# Design review: a minibinder against damage-inducible protein CinA

The binder covers a patch of damage-inducible protein CinA, from Actinomycetaceae, made up of an exposed β-strand, the loop leading into it and the helices on either side. The strand offers backbone hydrogen bonds, and its surroundings mix hydrophobic and charged side chains.

Target sequence: MSCEEVSCAELINLLEAHKKTIAVAESLTGGLLAAAFVEVPGASHVFRGGVCTYATDTKHSVLGVSERRLAATGPVDPEVAKQMAMGVRSLMDSDFALSTTGVAGPGPSDGHPAGTVFVACAWNGGSTSRQLNLSGERDQVRAGAVCGALALLSDLLKTELLASAR

Starting binder, 66 residues: RPIRPGEEVRYREPNVRISIRHDAEEDLLHAYMIVRRGGRTERIWVTVRPDQQDFLEARLRYLANR

The predicted pose of the binder on its target:
């Protein structure tokens, strides 16, 4: 997986240098985010693992995402994405966690057009999510979601690591 | 100056809108940011503990200016 502005290898090196670990929770990306970490030599030093909670109910049963929220918004939602990341962070006992949920296509799903994606990150200080509006076919949307999750992590590490250096 | 429980602070620029509220029951800061850049809209949600307010504000400044 290649993203022009974000290198997964560089993120792994940065996490390792600060002795931090990461886990992932995936829906629409179906394992592609985990694979992006695993394909980098040395990933085992920082990558704890991941889950693919693809069916909506598994977001609750595996990761503890609020059933009431899922009923109200469906699985494509910024709060659902944040709770997925928080859940897998706890499940895998990692320092950071990323999540992806959205509509890969073809066509709309869960009340959203194809290309609507929320990525999220959780850490000891809080959680964040970001909405992406991606173009292209199913495979391009799924790849873009991986890149968006890595970009979110990159942005967070710039601010979180500055706080750690103090 | 800390945002007190029940308070909400808003910042507005031509291409950036930010709200930060301190939820008294959860004791958490919830921020929502909209940035418009080059015809695109970016929507960002951040939740942190109140003792992380400086981190939150620094992160929002970074995201607004990148």
């Amino acid at each position: 997986m290649s993203c022009e502005e974000v290198s997964c290898a560089e993120l792994i090196n940065l996490l390792e240098a600060h002795k931090k670990t990461i886990a992932v929770a995936e829906s629409l990306t179906g394992g592609l985010l985990a694979a992006a970490f695993v394909e980098v030599p040395g990933a085992s030093h920082v990558f704890r693992g991941g889950v693919c909670t693809y069916a909506t109910d598994t977001k609750h049963s595996v990761l503890g995402v609020s059933e009431r929220r899922l009923a109200a918004t469906g699985p494509v939602d910024p709060e659902v994405a944040k709770q997925m990341a928080m859940g897998v962070r706890s499940l895998m006992d990692s320092d950071f966690a990323l999540s992806t949920t959205g509509v890969a296509g073809p066509g709309p799903s869960d009340g959203h057009p194809a290309g609507t994606v929320f990525v999220a990150c959780a850490w000891n200080g809080g959680s964040t999510s970001r909405q992406l509006n991606l173009s292209g076919e199913r495979d391009q949307v799924r790849a873009g979601a991986v890149c968006g999750a890595l970009a979110l992590l990159s942005d967070l590490l710039k601010t979180e690591l500055l706080a750690s250096a103090r | 100056r800390p945002i007190r429980p029940g308070e909400e602070v808003r910042y507005r620029e031509p291409n950036v809108r930010i709200s930060i509220r301190h939820d008294a029951e959860e004791d958490l800061l919830h921020a929502y940011m909209i940035v418009r850049r080059g015809g695109r809209t970016e929507r960002i949600w951040v939740t942190v503990r109140p003792d992380q307010q400086d981190f939150l504000e620094a992160r929002l400044r970074y995201l607004a200016n990148r």

The binder's fourth strand and the following loop run along the target strand, with binder R43, W45, T47 and R49 pairing through their backbones with target Q131, S129, S127 and G125. Binder F55, R59 and Y62 lie on a helix that faces the target helix carrying D155, L156 and T159.

All structures and outcomes here come from a model that predicts and rates the interface, and none has been confirmed by experiment. Each trial changes the binder in the best design so far, called the incumbent, and is compared with it.

## Trial 1: R43V, I44Y and Y62S

With R43V, I44Y and Y62S, the design is far less likely to bind, by the model. In the incumbent, binder R43 rests against target Q131 and binder Y62 against target D155, while I44 only grazes the target strand. The variant cannot be placed reliably, so its contacts are unknown. Shortening two contacting side chains may be the cause, but no single change is isolated.

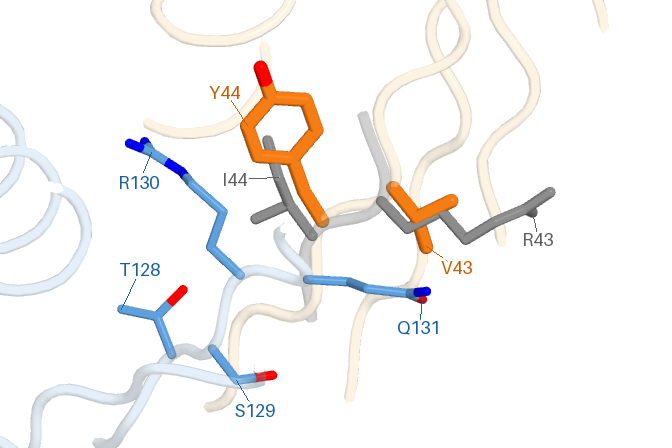
R43V and I44Y near target T128, S129, R130 and Q131, with old side chains in gray, new ones in orange and target residues in blue. Each close-up shows one of several predicted models, with close polar atoms joined by dashes; the text counts only contacts that most of the models share.

## Trial 2: I44Y

I44Y alone leaves the modelled interface about as good as before. The larger tyrosine lies against target R130, binder R66 gains packing with target D155, and binder R59 no longer sits close to the like charge of target R130. The incumbent stays, but the result suggests that trial 1 suffers from its other changes or from the combination.

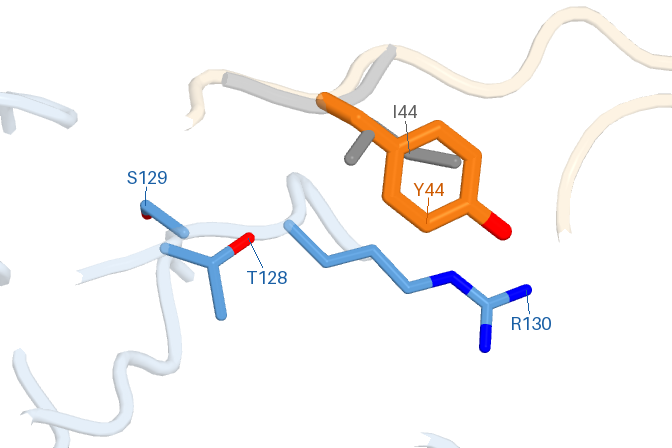
I44Y beside target T128, S129 and R130.

## Trial 3: W45A

The modelled interface deteriorates sharply with W45A. The binder's tryptophan covers target P78, F118 and Q131, bridging a helix and the sheet. With alanine, the model finds no dependable binding arrangement. Alanine can still make backbone hydrogen bonds, so the likely loss is the broad surface of the indole ring.

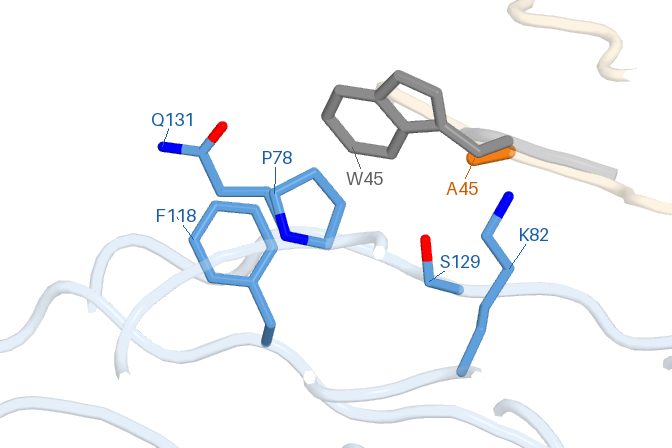
W45A among target P78, K82, F118, S129 and Q131.

## Trial 4: Q52M

After Q52M, the design is about as likely to bind, by the model, and the incumbent stands. The glutamine, in a binder loop, just brushes target G125. Methionine does the same and adds a glancing contact with target E160, apparently burying too little surface to matter.

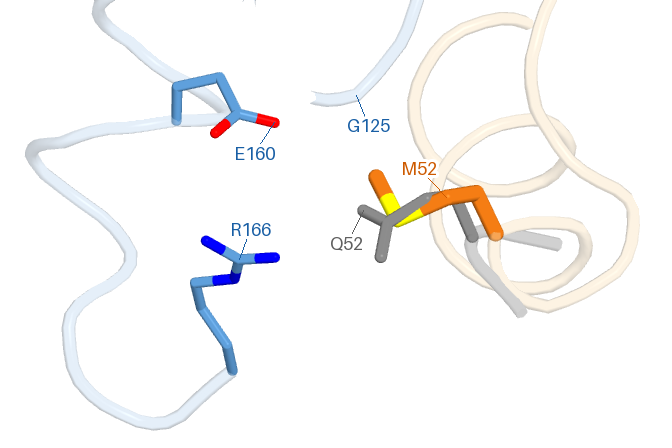
Q52M with target G125, E160 and R166.

## Trial 5: T47L, R59Q and Y62K

Combining T47L, R59Q and Y62K makes the modelled interface deteriorate greatly. In the incumbent, binder T47 hydrogen-bonds to target K82, and binder R59 and Y62 lean on target L156 and D155 respectively. Leucine has no hydroxyl to offer the lysine, which could contribute. However, the strand and helix change together, and the variant has no trustworthy placement to inspect.

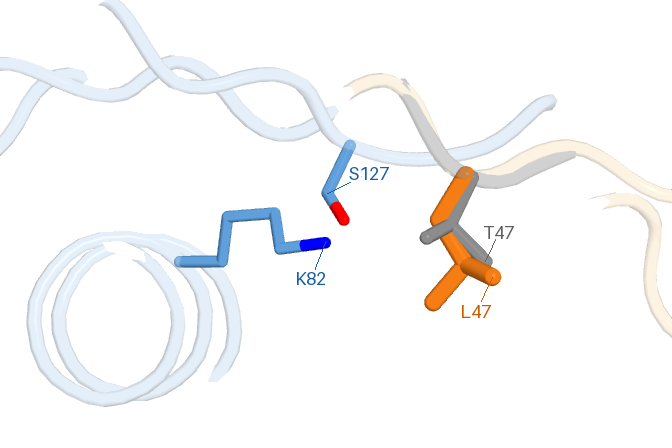
T47L near target K82 and S127, with the variant laid onto the incumbent's pose.

## Trial 6: T47Q, V48T and L63H

The variant carrying T47Q, V48T and L63H is much less likely to bind, by the model. Binder Q47 keeps the bonds to target K82 and S127. Two previously marginal binder positions engage: T48 hydrogen-bonds to the backbone of target G125, and H63 bonds to target R130 while resting on target D155. Binder R59 also gains a salt bridge with target E160, but binder F55 loses its packing against target T159 and E160. The new polar contacts, which cost interactions with water, may not repay that lost aromatic packing.

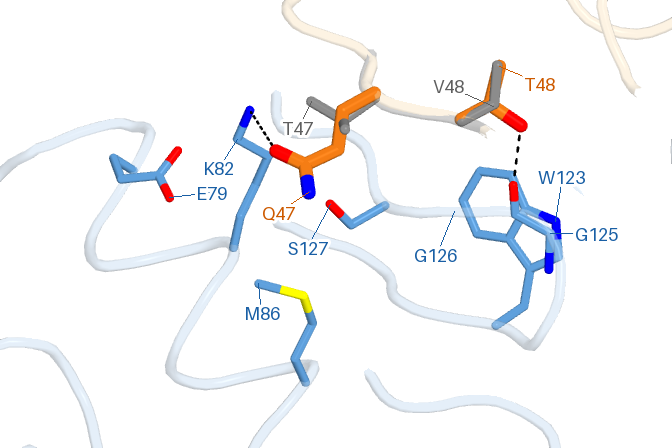
T47Q and V48T with target K82, W123, G125, G126 and S127 among the residues drawn.

## Trial 7: E42Y, I44Q and R49N

With E42Y, I44Q and R49N, the modelled interface deteriorates severely. Binder position 42 gives up its salbridge partner, target R130, and the tyrosine finds no lasting contact. Binder N49 loses the arginine's hydrogen bonds to the backbone of target N124 and G125. Between them, binder Q44 gains hydrogen bonds to target T128 and R130. Both ends of the binder strand seem to loosen, outweighing the gain in the middle.

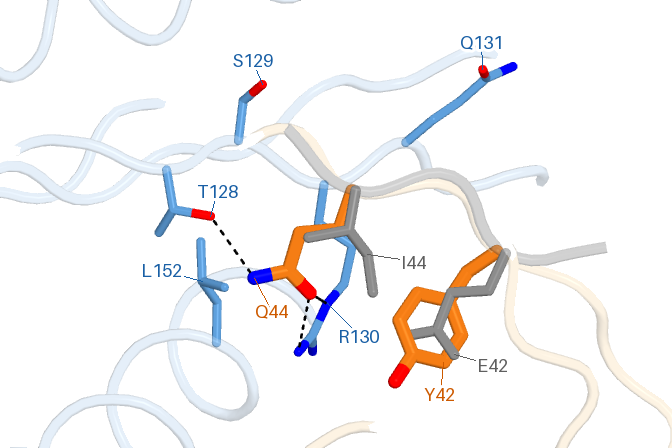
I44Q and E42Y facing target T128, S129, R130, Q131 and L152.

## Trial 8: R4A

R4A leaves the modelled interface essentially level. Neither side chain at this binder loop position has a consistent contact with the target. Binder Y62 picks up packing against target T159 without evident benefit, and the change is not kept.

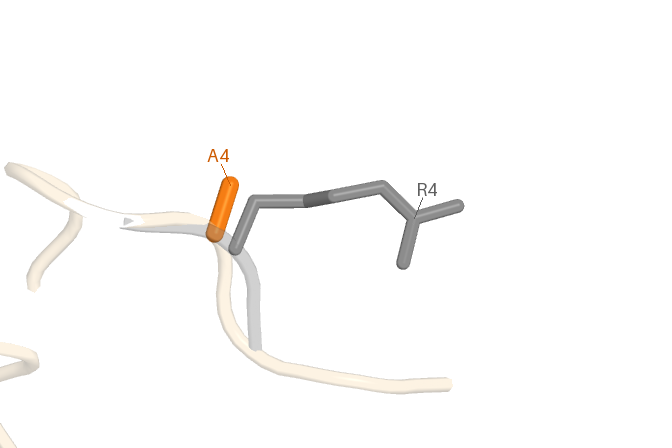
R4A, with no target residue close enough to be drawn.

## Trial 9: V48S, Q52T and R59S

Together, V48S, Q52T and R59S make the design less likely to bind, by the model. Binder positions 48 and 52 skim the target around G125 both before and after. Binder S59 touches target T159 instead of L156 and removes a positive charge from beside target R130, while binder Y62 and R66 gain some packing. These contacts do not clearly explain the decline.

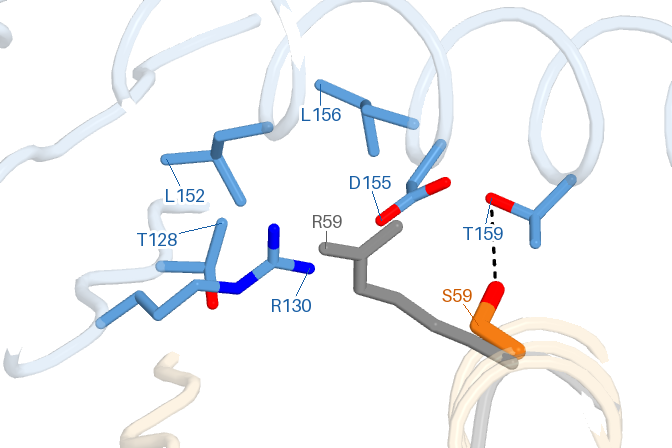
R59S near target T128, R130, L152, D155, L156 and T159.

## Trial 10: T47L, Q52N and R66Q

Under T47L, Q52N and R66Q, the modelled interface deteriorates heavily. The changes remove the binder's T47 hydroxyl, next to target K82, and the R66 charge that pairs with target D155. No reliable complex emerges. T47L is shared with trial 5, which casts suspicion on it, although neither trial tests it alone.

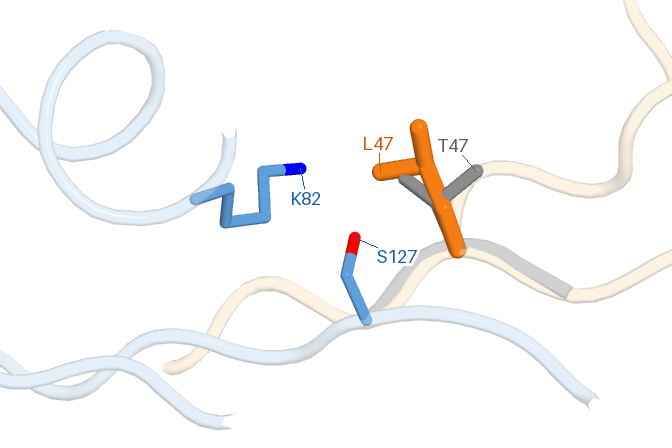
T47L beside target K82 and S127, with this variant superimposed on the incumbent's pose.

## Trial 11: R59Y

R59Y makes the design far more likely to bind, by the model. The arginine on the binder helix touches target L156 but brings a positive charge close to target R130. Tyrosine instead hydrogen-bonds to that arginine and lies against target D155, L156 and T159.

Relief of repulsion is probably only part of the reason, since the glutamine and serine variants also remove the charge and fare poorly, albeit alongside other changes. The site appears to suit a large ring with a polar tip. This design becomes the incumbent.

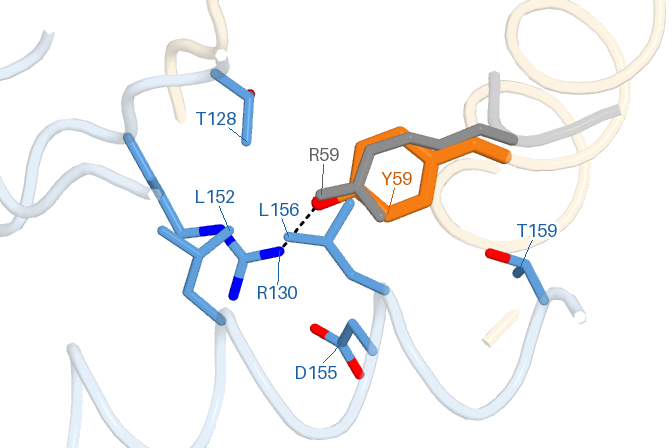
R59Y among target T128, R130, L152, D155, L156 and T159.

## Trial 12: W45S

When W45S is made on the new incumbent, the modelled interface deteriorates. Serine keeps the backbone bonds to target T128 and S129 and adds a hydrogen bond to target K82. Packing against target P78, F118 and Q131 disappears, however, as does the salt bridge from binder E42 to target R130. As in trial 3, the ring seems to supply something that strand pairing cannot replace.

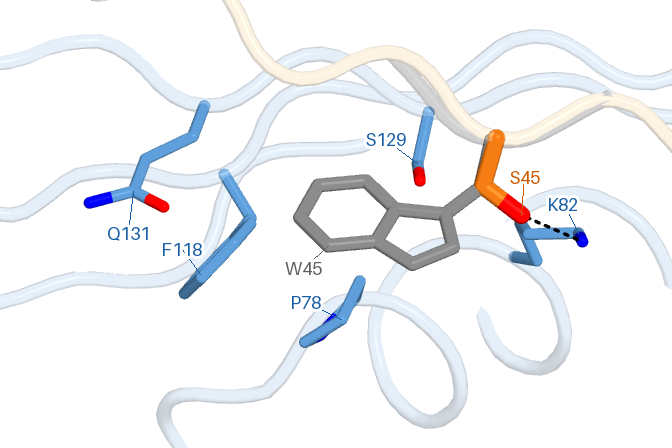
W45S with target P78, K82, F118, S129 and Q131.

## Trial 13: R4E, R49E and Q52L

R4E, R49E and Q52L yield a design that is far less likely to bind, by the model. In the incumbent, binder R49 bonds to the backbone of target N124 and G125, binder Q52 rests on that glycine, and binder R4 has no stable target contact. The variant's placement is too uncertain to read. Altering both loop contacts while reversing two charges may be disruptive, but the responsible change is unknown.

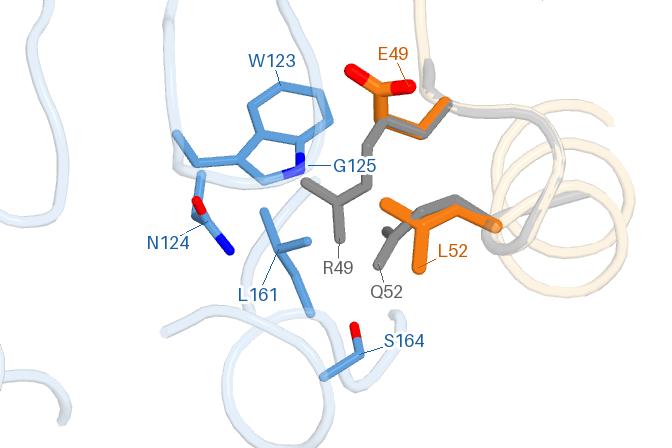
R49E and Q52L near target W123, N124, G125, L161 and S164, with the variant laid onto the incumbent's pose.

## Trial 14: A58R

With A58R, the modelled interface holds roughly steady. The alanine on the binder helix hardly reaches target T159, and arginine adds only a faint contact with target A163. The position seems peripheral enough to accept a long side chain, and the incumbent keeps alanine.

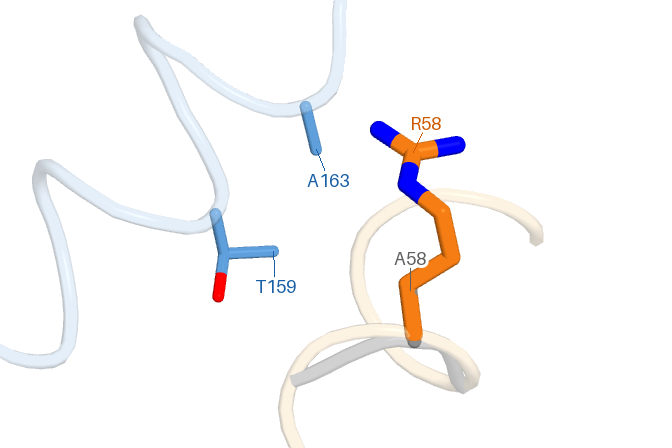
A58R beside target T159 and A163.

## Trial 15: R40Q, I44Y and R49E

With R40Q, I44Y and R49E, the modelled interface improves. Binder position 40 has no persistent target contact in either form, while binder Y44 now lies against target R130. Binder E49 loses the bond to target N124 but keeps its backbone pairing with target G125 and packs against it. Binder Q52 gains hydrogen bonds to target W123 and the N124 backbone. Binder Y59 switches its hydrogen bond from target R130 to T128, and binder W45 loses its backbone bond to that threonine.

I44Y is neutral alone on the starting design and R49E also appears in trial 13, so the gain cannot be assigned to one change. E49 may depend on binder Q52 taking over the bond to the target loop, which a leucine side chain could not do. All three changes enter the incumbent.

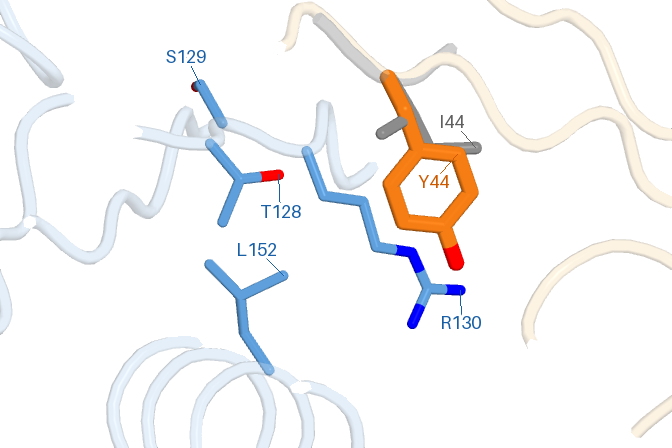
I44Y next to target T128, S129, R130 and L152.

## Trial 16: E49T, Y59D and R66Y

After E49T, Y59D and R66Y, the design is much less likely to bind, by the model. Binder T49 preserves the contacts with target G125. Binder D59 retains only target T159, losing T128 and L156, and brings a negative charge near target D155. Binder Y66 cannot form the arginine's salt bridge with that aspartate, and binder E42 also lets go of target R130. The changes at 59 and 66 are the likelier causes, though their shares cannot be separated.

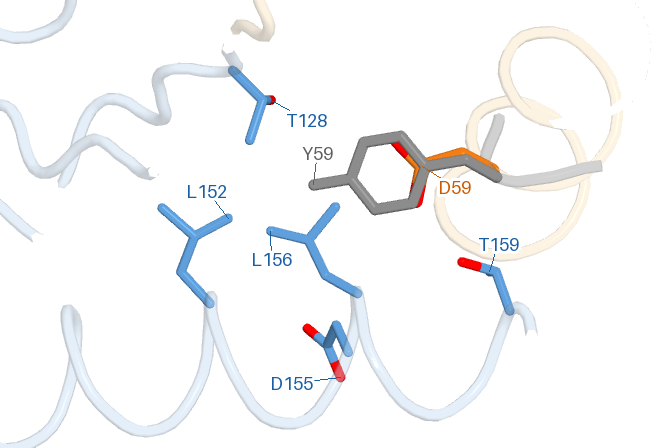
Y59D near target T128, L152, D155, L156 and T159.

## Trial 17: E42I

E42I leaves the design about equally likely to bind, by the model, and is not carried forward. Isoleucine on the binder strand still rests against target R130 but cannot form the glutamate's salt bridge. Meanwhile, binder R66 gains one with target E5. Either packing suffices at position 42 or the new pair compensates.

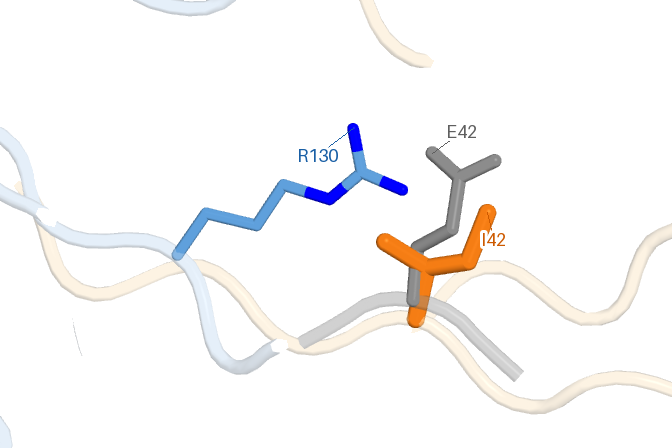
E42I beside target R130.

## The resulting design

The best design comes from trial 15 and carries R40Q, I44Y, R49E and R59Y. By the model, it is far more likely to bind than the start, and its interface is predicted with confidence.

Final sequence: RPIRPGEEVRYREPNVRISIRHDAEEDLLHAYMIVRRGGQTERYWVTVEPDQQDFLEAYLRYLANR

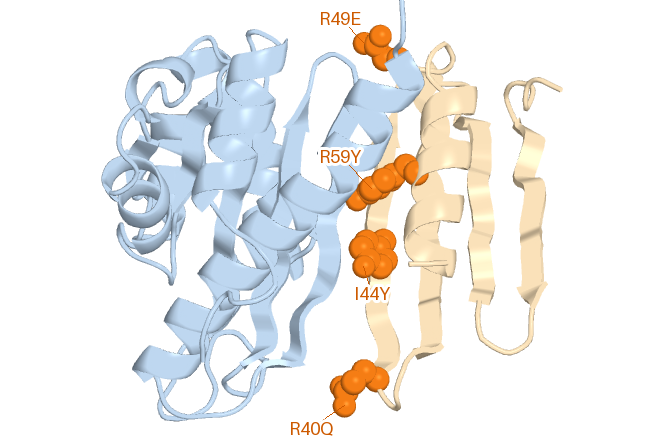
The whole final complex, with the target in pale blue, the binder in pale orange and the side chains changed by R40Q, I44Y, R49E and R59Y as orange spheres.

## What this target wants from a binder

The predictions favor a binder strand paired with target G125 to Q131, supported by two aromatic side chains. Tryptophan at binder position 45 covers target P78, F118 and Q131. Tyrosine at binder position 59, the clearest single gain, packs against target L156 and T159 and can hydrogen-bond to target T128 or R130.

The evidence for the supporting positions comes mostly from combined changes. It favors keeping binder T47 as a polar partner for target K82, binder F55 and Y62 as rings against the target helix, and binder R66 opposite target D155. At the target loop, it favors backbone pairing from binder position 49, with a hydrogen-bonding glutamine at 52 when 49 is glutamate. Binder positions 42 and 44 accept side chains that lie along target R130, and positions 4 and 58 tolerate the single changes tried.

The predictions argue against small residues at binder position 45 and arginine at 59. With less certainty, they also disfavor short polar or acidic residues at 59, leucine at 47, and extra polar contacts gained at the expense of aromatic packing or strand pairing.